Side-chain replacements in a minibinder against the UPF0102 protein DRI77_06845

A tryptophan on a strand of the bacterial UPF0102 protein DRI77_06845 marked the site examined here, together with a neighbouring helix and nearby loops. All structures and binding effects described were predicted, and none was measured.

Target sequence: MNGWWRNERAGGWRITMSDARVKLGRRGEELAARELTGRGYEIVTRNWYCQAGEVDIVARRNEAWYFFEVRTRRGREFGPPEESVTPAKQQRMIDVALTYLGEHDLNDVDWRVGLVAVEMNRTGRLIRLEVYDSIT

Starting binder, 67 residues: MSREEARELKRELMRAVVKARKEGRLSSEDKRVLYKILLYSSYNIKNPEEVRRIIAKLRAGERVVEQ

A model of the two together, with the target as the first chain:
Amino acid sequence: MNGWWRNERAGGWRITMSDARVKLGRRGEELAARELTGRGYEIVTRNWYCQAGEVDIVARRNEAWYFFEVRTRRGREFGPPEESVTPAKQQRMIDVALTYLGEHDLNDVDWRVGLVAVEMNRTGRLIRLEVYDSIT
Amino acid sequence: MSREEARELKRELMRAVVKARKEGRLSSEDKRVLYKILLYSSYNIKNPEEVRRIIAKLRAGERVVEQ
Repeated sequence: MNGWWRNERAGGWRITMSDARVKLGRRGEELAARELTGRGYEIVTRNWYCQAGEVDIVARRNEAWYFFEVRTRRGREFGPPEESVTPAKQQRMIDVALTYLGEHDLNDVDWRVGLVAVEMNRTGRLIRLEVYDSIT
Repeated sequence: MSREEARELKRELMRAVVKARKEGRLSSEDKRVLYKILLYSSYNIKNPEEVRRIIAKLRAGERVVEQ
């Protein structure tokens, strides 16, 4: 049992989750999962990890498997989120996808890596959500 | 080639890549080439002879990208 929620002495043990990007990312991922579900995707798992890295959402639709990265922005500080997927990031996303497919014996399926771009305003309200079901 | 032939060739490539990757035999340069081919739809295989050659190299434990 972790000490910060057990009978600890007062002070010092409070969890500070002060990283606004962590909270923004969690909200963006939840919005992405709801949007994908509304578009007919079946969400298979979320936040799947392996030695090669992680994928935010694993989903299925029309017998194809999708491995989505969720990118969340507040405002438009950068160009469109889809423009920031480097070749190195693409390779890492594919490494994770192939690890998943291999571990689940899914060697004969159609699959893609994709992106869900989520933009919110300063108060956390959704401005734009775009689904790119293949980013290559 | 037919759609079914292209699909089967791509599945064969996928199996060879997954095996080579599990065995730690893929360089970063090999991955860049192989992963692009794997992401294309079966209808986008423009050079089946090259894909077959790549599969043979993977099965033999050879580098895909030539020096």

Each step was compared with the reference, the best design up to that point, which was initially the starting binder.

The first step, Arg15Val, replaced an arginine on the binder's first helix that formed a salt bridge with target Asp108. The replacement was predicted to be neutral. Val15 and binder Arg11 lay against target Asn107, while target Leu98 exchanged its contact with binder Arg21 for contacts with Met14 and Leu38. The added packing may have offset the lost charge pair.

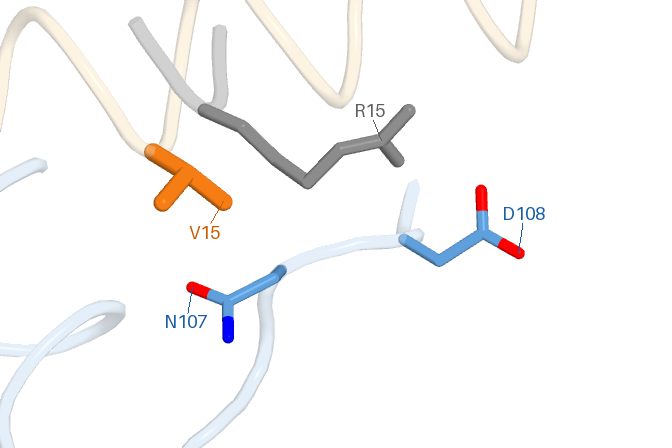
Arg15Val beside target Asn107 and Asp108, with the old side chain in gray, the new one in orange and target residues in blue. These views use one predicted model apiece and draw its polar contacts as dashes; the text counts only contacts that most of the models share.

Arg15Ser put a small polar residue in place of the same partner of target Asp108. Predicted affinity was essentially unchanged. Ser15 touched target Asn107 and shared a backbone-to-backbone hydrogen bond with it, and binder Arg7 paired with target Asp110. The salt bridge from position 15 thus appeared dispensable.

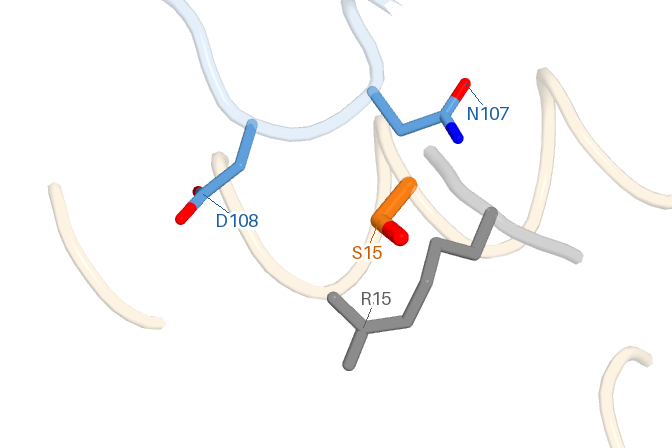
Arg15Ser with target Asn107 and Asp108.

Leu39Thr altered a second-helix residue that rested on target Ile94, Trp111 and Thr136. Predicted affinity rose, and this variant became the reference. Threonine met the same target residues, so the contacts did not explain the gain.

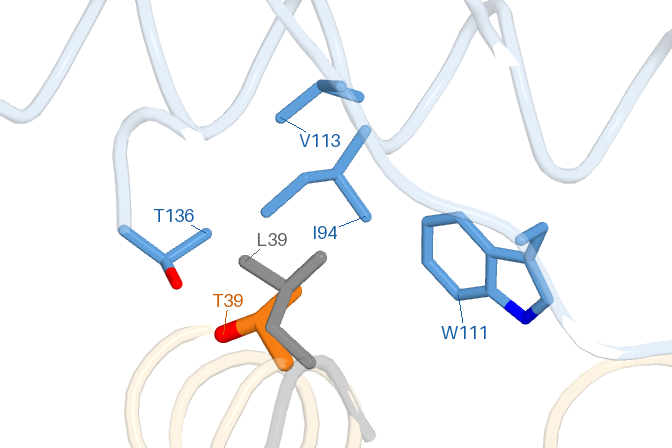
Leu39Thr with target Ile94, Trp111, Val113 and Thr136.

Tyr35Leu removed a second-helix tyrosine that lay across target Gln91, Ile94 and Leu98 and hydrogen-bonded to Asp95. It was predicted to diminish binding sharply. The binder could no longer be placed with confidence. Leucine is hydrophobic but has neither the broad ring nor the hydroxyl, which probably suited this partly polar surface.

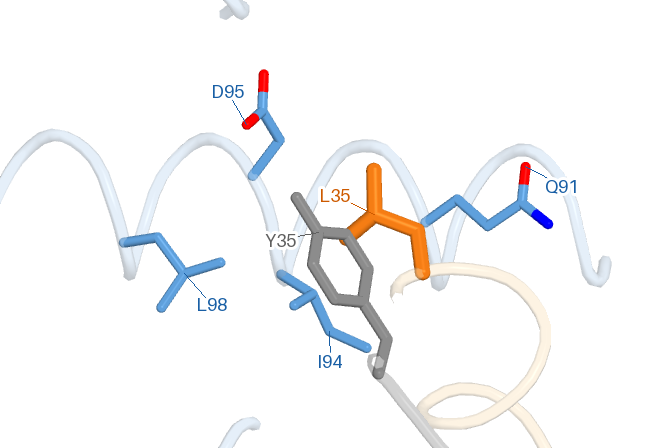
Tyr35Leu with target Gln91, Ile94, Asp95 and Leu98.

Tyr35Met offered a flexible side chain to the same patch of the target helix. By the model, this variant was less likely to bind. No reliable complex emerged, and although the penalty was smaller than for leucine, flexibility apparently could not substitute for the ring and its hydrogen bond.

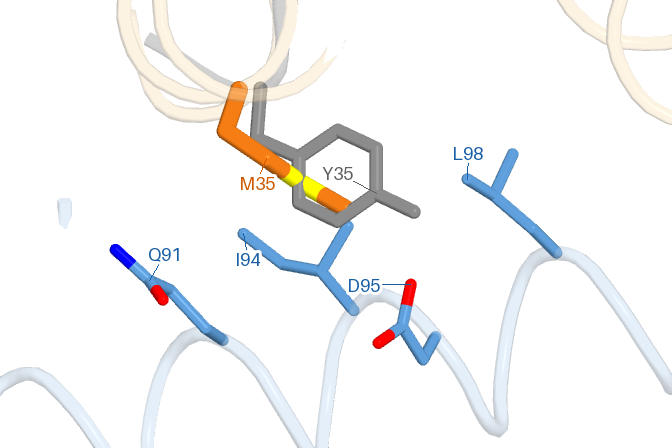
Tyr35Met with target Gln91, Ile94, Asp95 and Leu98.

Lys22Thr changed a first-helix residue that only grazed target Gly102. The predicted effect was neutral, and the reference was kept. Thr22 made no consistent contact with the target, as might be expected at the rim of an interface.

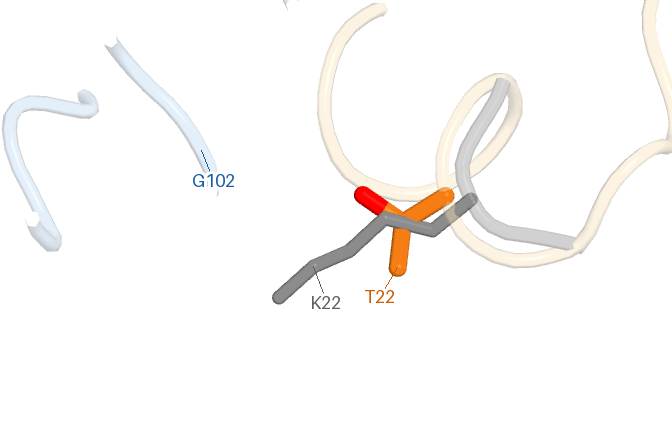
Lys22Thr with target Gly102.

Lys31Phe replaced a second-helix lysine that ran along target Gln91 and Asp95, forming a salt bridge with the latter. Predicted affinity fell steeply. The binding geometry became uncertain, plausibly because a rigid, uncharged ring cannot complement the aspartate as a flexible amine can.

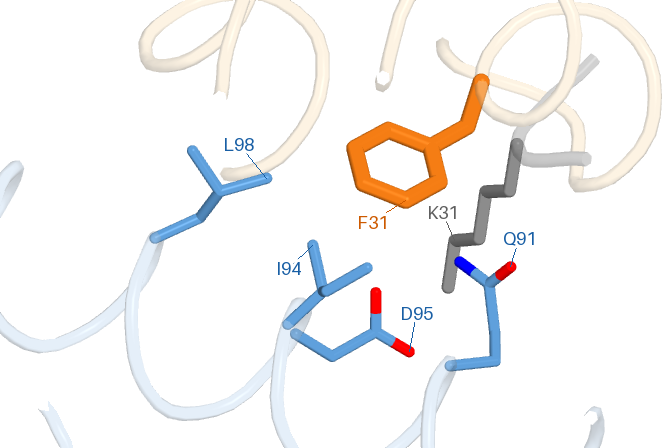
Lys31Phe with target Gln91, Ile94, Asp95 and Leu98.

Arg15Asn+Arg21Thr shortened two arginines on the first helix. In the reference, Arg15 touched target Asn107, while Arg21 contacted target Asp95 and Leu98, with a salt bridge to Asp95 and hydrogen bonds to its backbone and to Thr99. The pair was predicted to be strongly deleterious and gave no trustworthy placement. The earlier tolerance at position 15 cast suspicion on Thr21, but the replacements were not tested separately.

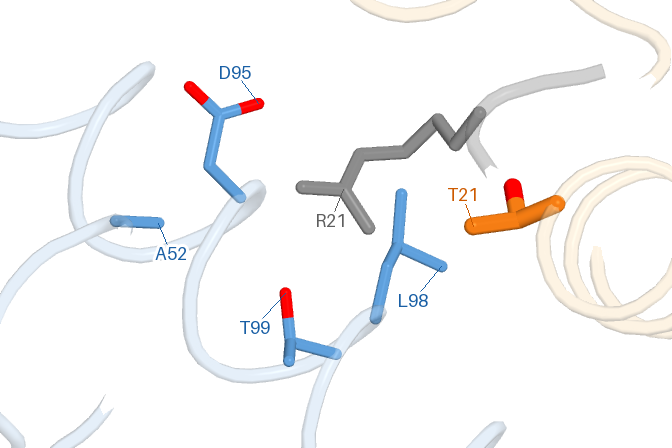
Arg21Thr with target Ala52, Asp95, Leu98 and Thr99.

Arg11Glu+Val18Ala also altered the first helix, where Arg11 formed a salt bridge with target Asp108 and Val18 lightly brushed target Leu98, Gly102 and Asn107. Predicted affinity fell. No dependable structure was available to interpret. Repulsion between glutamate and Asp108, loss of hydrophobic bulk at position 18, or both could have been responsible.

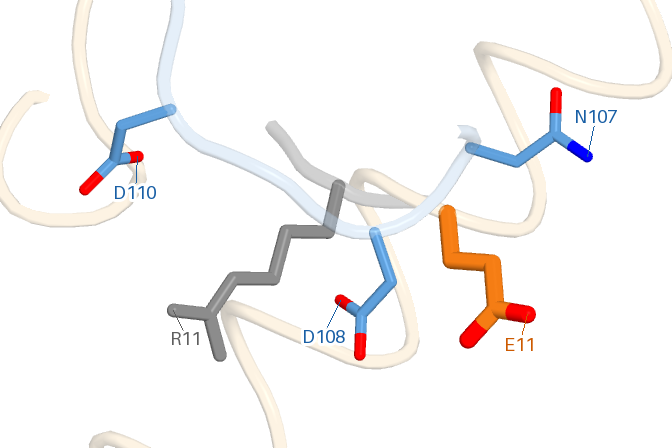
Arg11Glu with target Asn107, Asp108 and Asp110.

Tyr35Arg introduced a positive charge where the tyrosine had covered target Gln91, Ile94 and Leu98 and bonded to Asp95. The model rated this variant far less likely to bind and did not settle on an arrangement. Arginine could in principle pair with Asp95, but it probably made a poor cover for the two hydrophobic residues.

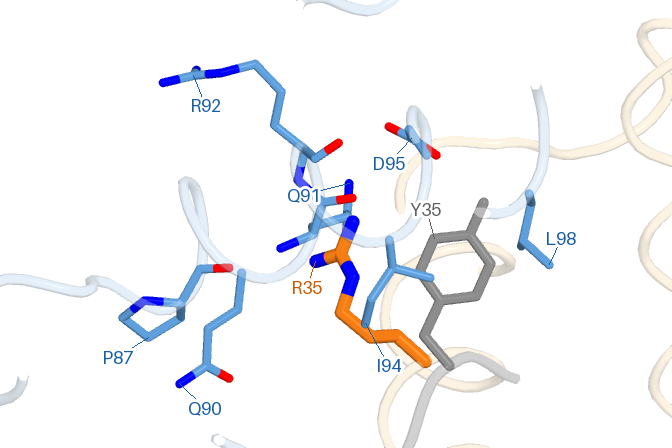
Tyr35Arg, laid onto the earlier design's pose, with target residues including Gln91, Ile94, Asp95 and Leu98.

Arg21Leu exchanged the arginine that touched target Leu98 and made polar bonds to Asp95 and Thr99 for a nonpolar residue. It was predicted to boost binding greatly and joined Thr39 in the reference. Leu21 sat against Asp95 and Leu98, and binder Met14 and Val18 also closed onto Leu98. Binder Ser28 gained a backbone hydrogen bond with target Gln91, while Thr39 lost contact with target Trp111. Better burial of Leu98 likely outweighed the lost polar bonds, which often contribute little when exposed to water.

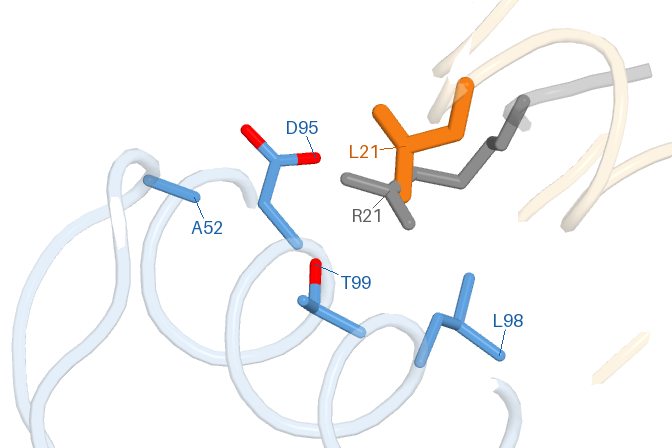
Arg21Leu with target Ala52, Asp95, Leu98 and Thr99.

Thr39Gly removed a side chain that now leaned on target Thr136. The replacement was predicted to be deleterious. Glycine scarcely reached Thr136, and the contacts from binder Met14 to target Leu98 and from binder Ser28 to target Gln91 disappeared. Reduced packing and glycine's low helix propensity may both have loosened the interface.

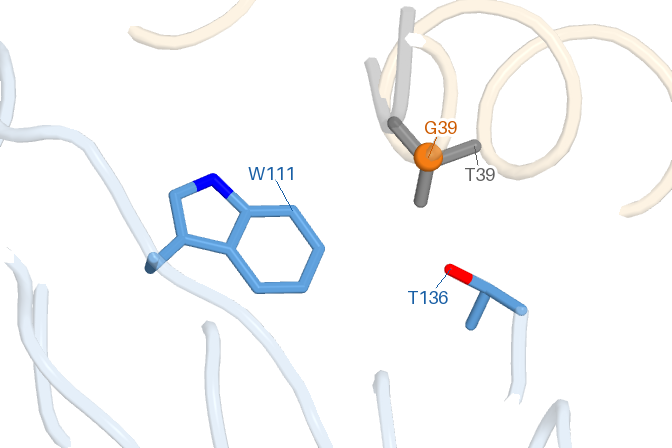
Thr39Gly with target Trp111 and Thr136.

Ser42Pro changed a binder loop residue with no persistent target contact. Predicted affinity held level, and the replacement was not carried forward. Proline likewise stayed clear of the target, which probably explained the tolerance, although binder Thr39 regained contact with target Trp111.

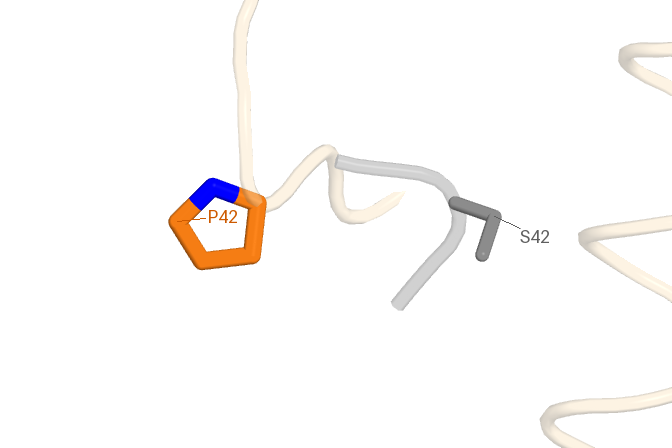
Ser42Pro, with the old binder laid onto the new pose and no target residue near enough to be drawn.

Arg15Leu+Tyr35Val replaced both the arginine next to target Asn107 and the tyrosine spanning target Gln91, Ile94, Asp95 and Leu98. Together they were predicted to diminish binding. The binder shifted, leaving Val35 on target Trp111 and Leu15 only just in reach of Asn107. Binder Leu38 gained a backbone hydrogen bond with Trp111, but Arg11, Met14 and Val18 lost target Asp108, Trp111 and Leu98, respectively. Loss of the tyrosine was a plausible cause given the earlier steps, though this pair did not isolate it.

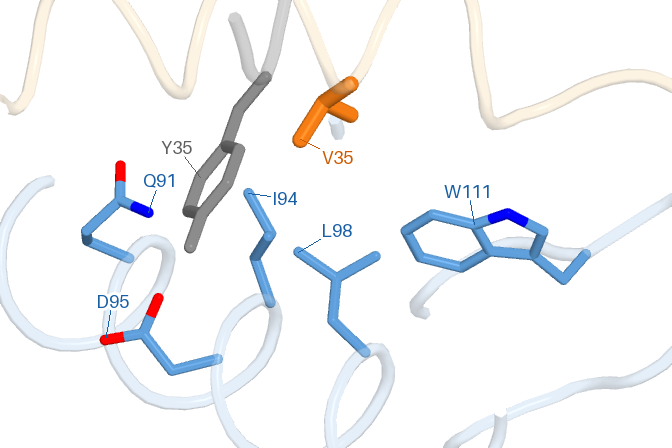
Tyr35Val with target Gln91, Ile94, Asp95, Leu98 and Trp111.

Arg15Val+Thr39Leu changed residues touching target Asn107 and Thr136, respectively. The combination was predicted to be beneficial and became the reference. Val15 kept the Asn107 contact, which binder Arg11 now shared, and Leu39 reached target Ile94 and Trp111 as well as Thr136. Broader packing may have helped, but neither replacement could be credited alone. Valine had earlier been neutral and threonine had outranked leucine, so their effects seemed to depend on context, perhaps on Leu21.

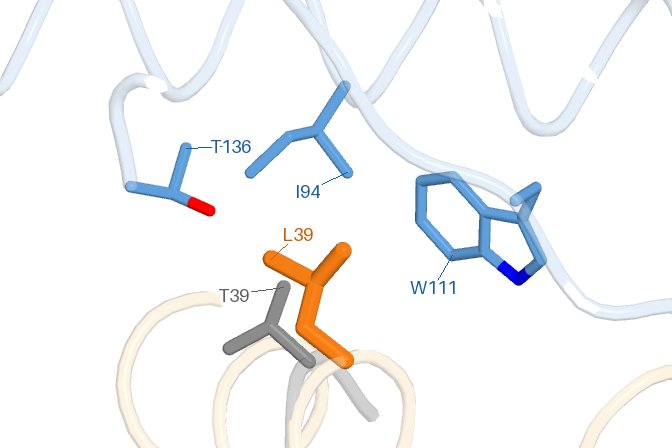
Thr39Leu with target Ile94, Trp111 and Thr136.

Ser2Glu+Met14Lys altered a loop serine without a stable target contact and a first-helix methionine nestled among target Leu98, Leu101 and Asn107. Predicted affinity fell by a wide margin. Glu2 remained unengaged, whereas Lys14 lay on target Trp111 and hydrogen-bonded to its backbone in a displaced complex. New contacts included a salt bridge from binder Lys22 to target Asp105, but Arg11 lost target Asn107 and Asp108, and Leu21 lost target Asp95. A charge facing the target leucines was the likelier cause, although it was not tested alone.

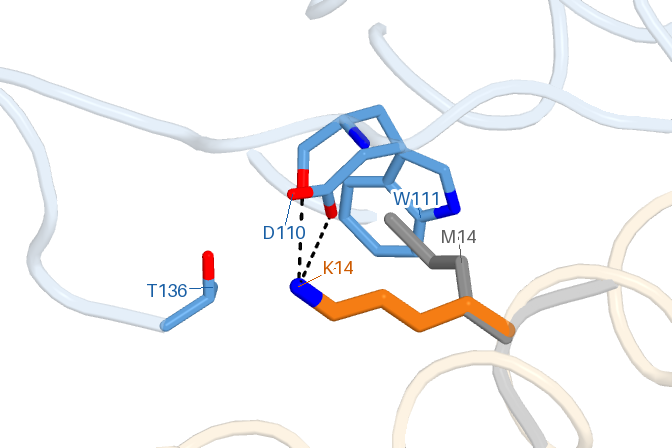
Met14Lys, with the old binder laid onto the new pose, beside target Asp110, Trp111 and Thr136.

The best design overall differed from the start by Arg15Val+Arg21Leu, with position 39 back at leucine. Its interface was modelled with confidence, and its predicted affinity was far above that of the start.

Final sequence: MSREEARELKRELMVAVVKALKEGRLSSEDKRVLYKILLYSSYNIKNPEEVRRIIAKLRAGERVVEQ

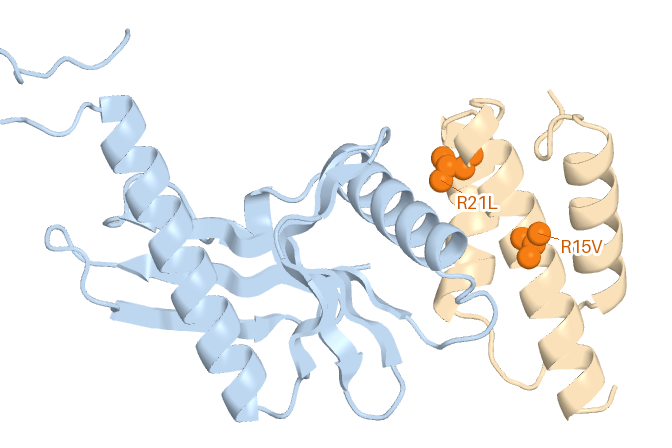
The whole final complex, with the target in pale blue, the binder in pale orange and the side chains that differ from the start as orange spheres.

Overall, the predictions favored a binder that surrounded target Leu98 with nonpolar side chains from Met14, Val18, Leu21 and Leu38, with leucine in place of arginine at position 21 giving the largest gain. They also favored Tyr35, which lay across the target helix and hydrogen-bonded to Asp95, and Lys31, which paired with the same aspartate. At the edges, binder Ser28 bonded to target Gln91, and Arg11 met the target loop at Asn107 and Asp108. Position 39 called for a side chain able to reach target Thr136, either threonine or leucine according to context, whereas positions 15, 22 and 42 tolerated the single replacements tried. The predictions argued against aliphatic or basic substitutes for Tyr35, phenylalanine at 31 and glycine at 39. On the weaker evidence of paired replacements, they also discouraged lysine at 14, threonine at 21, and glutamate at 11 together with alanine at 18.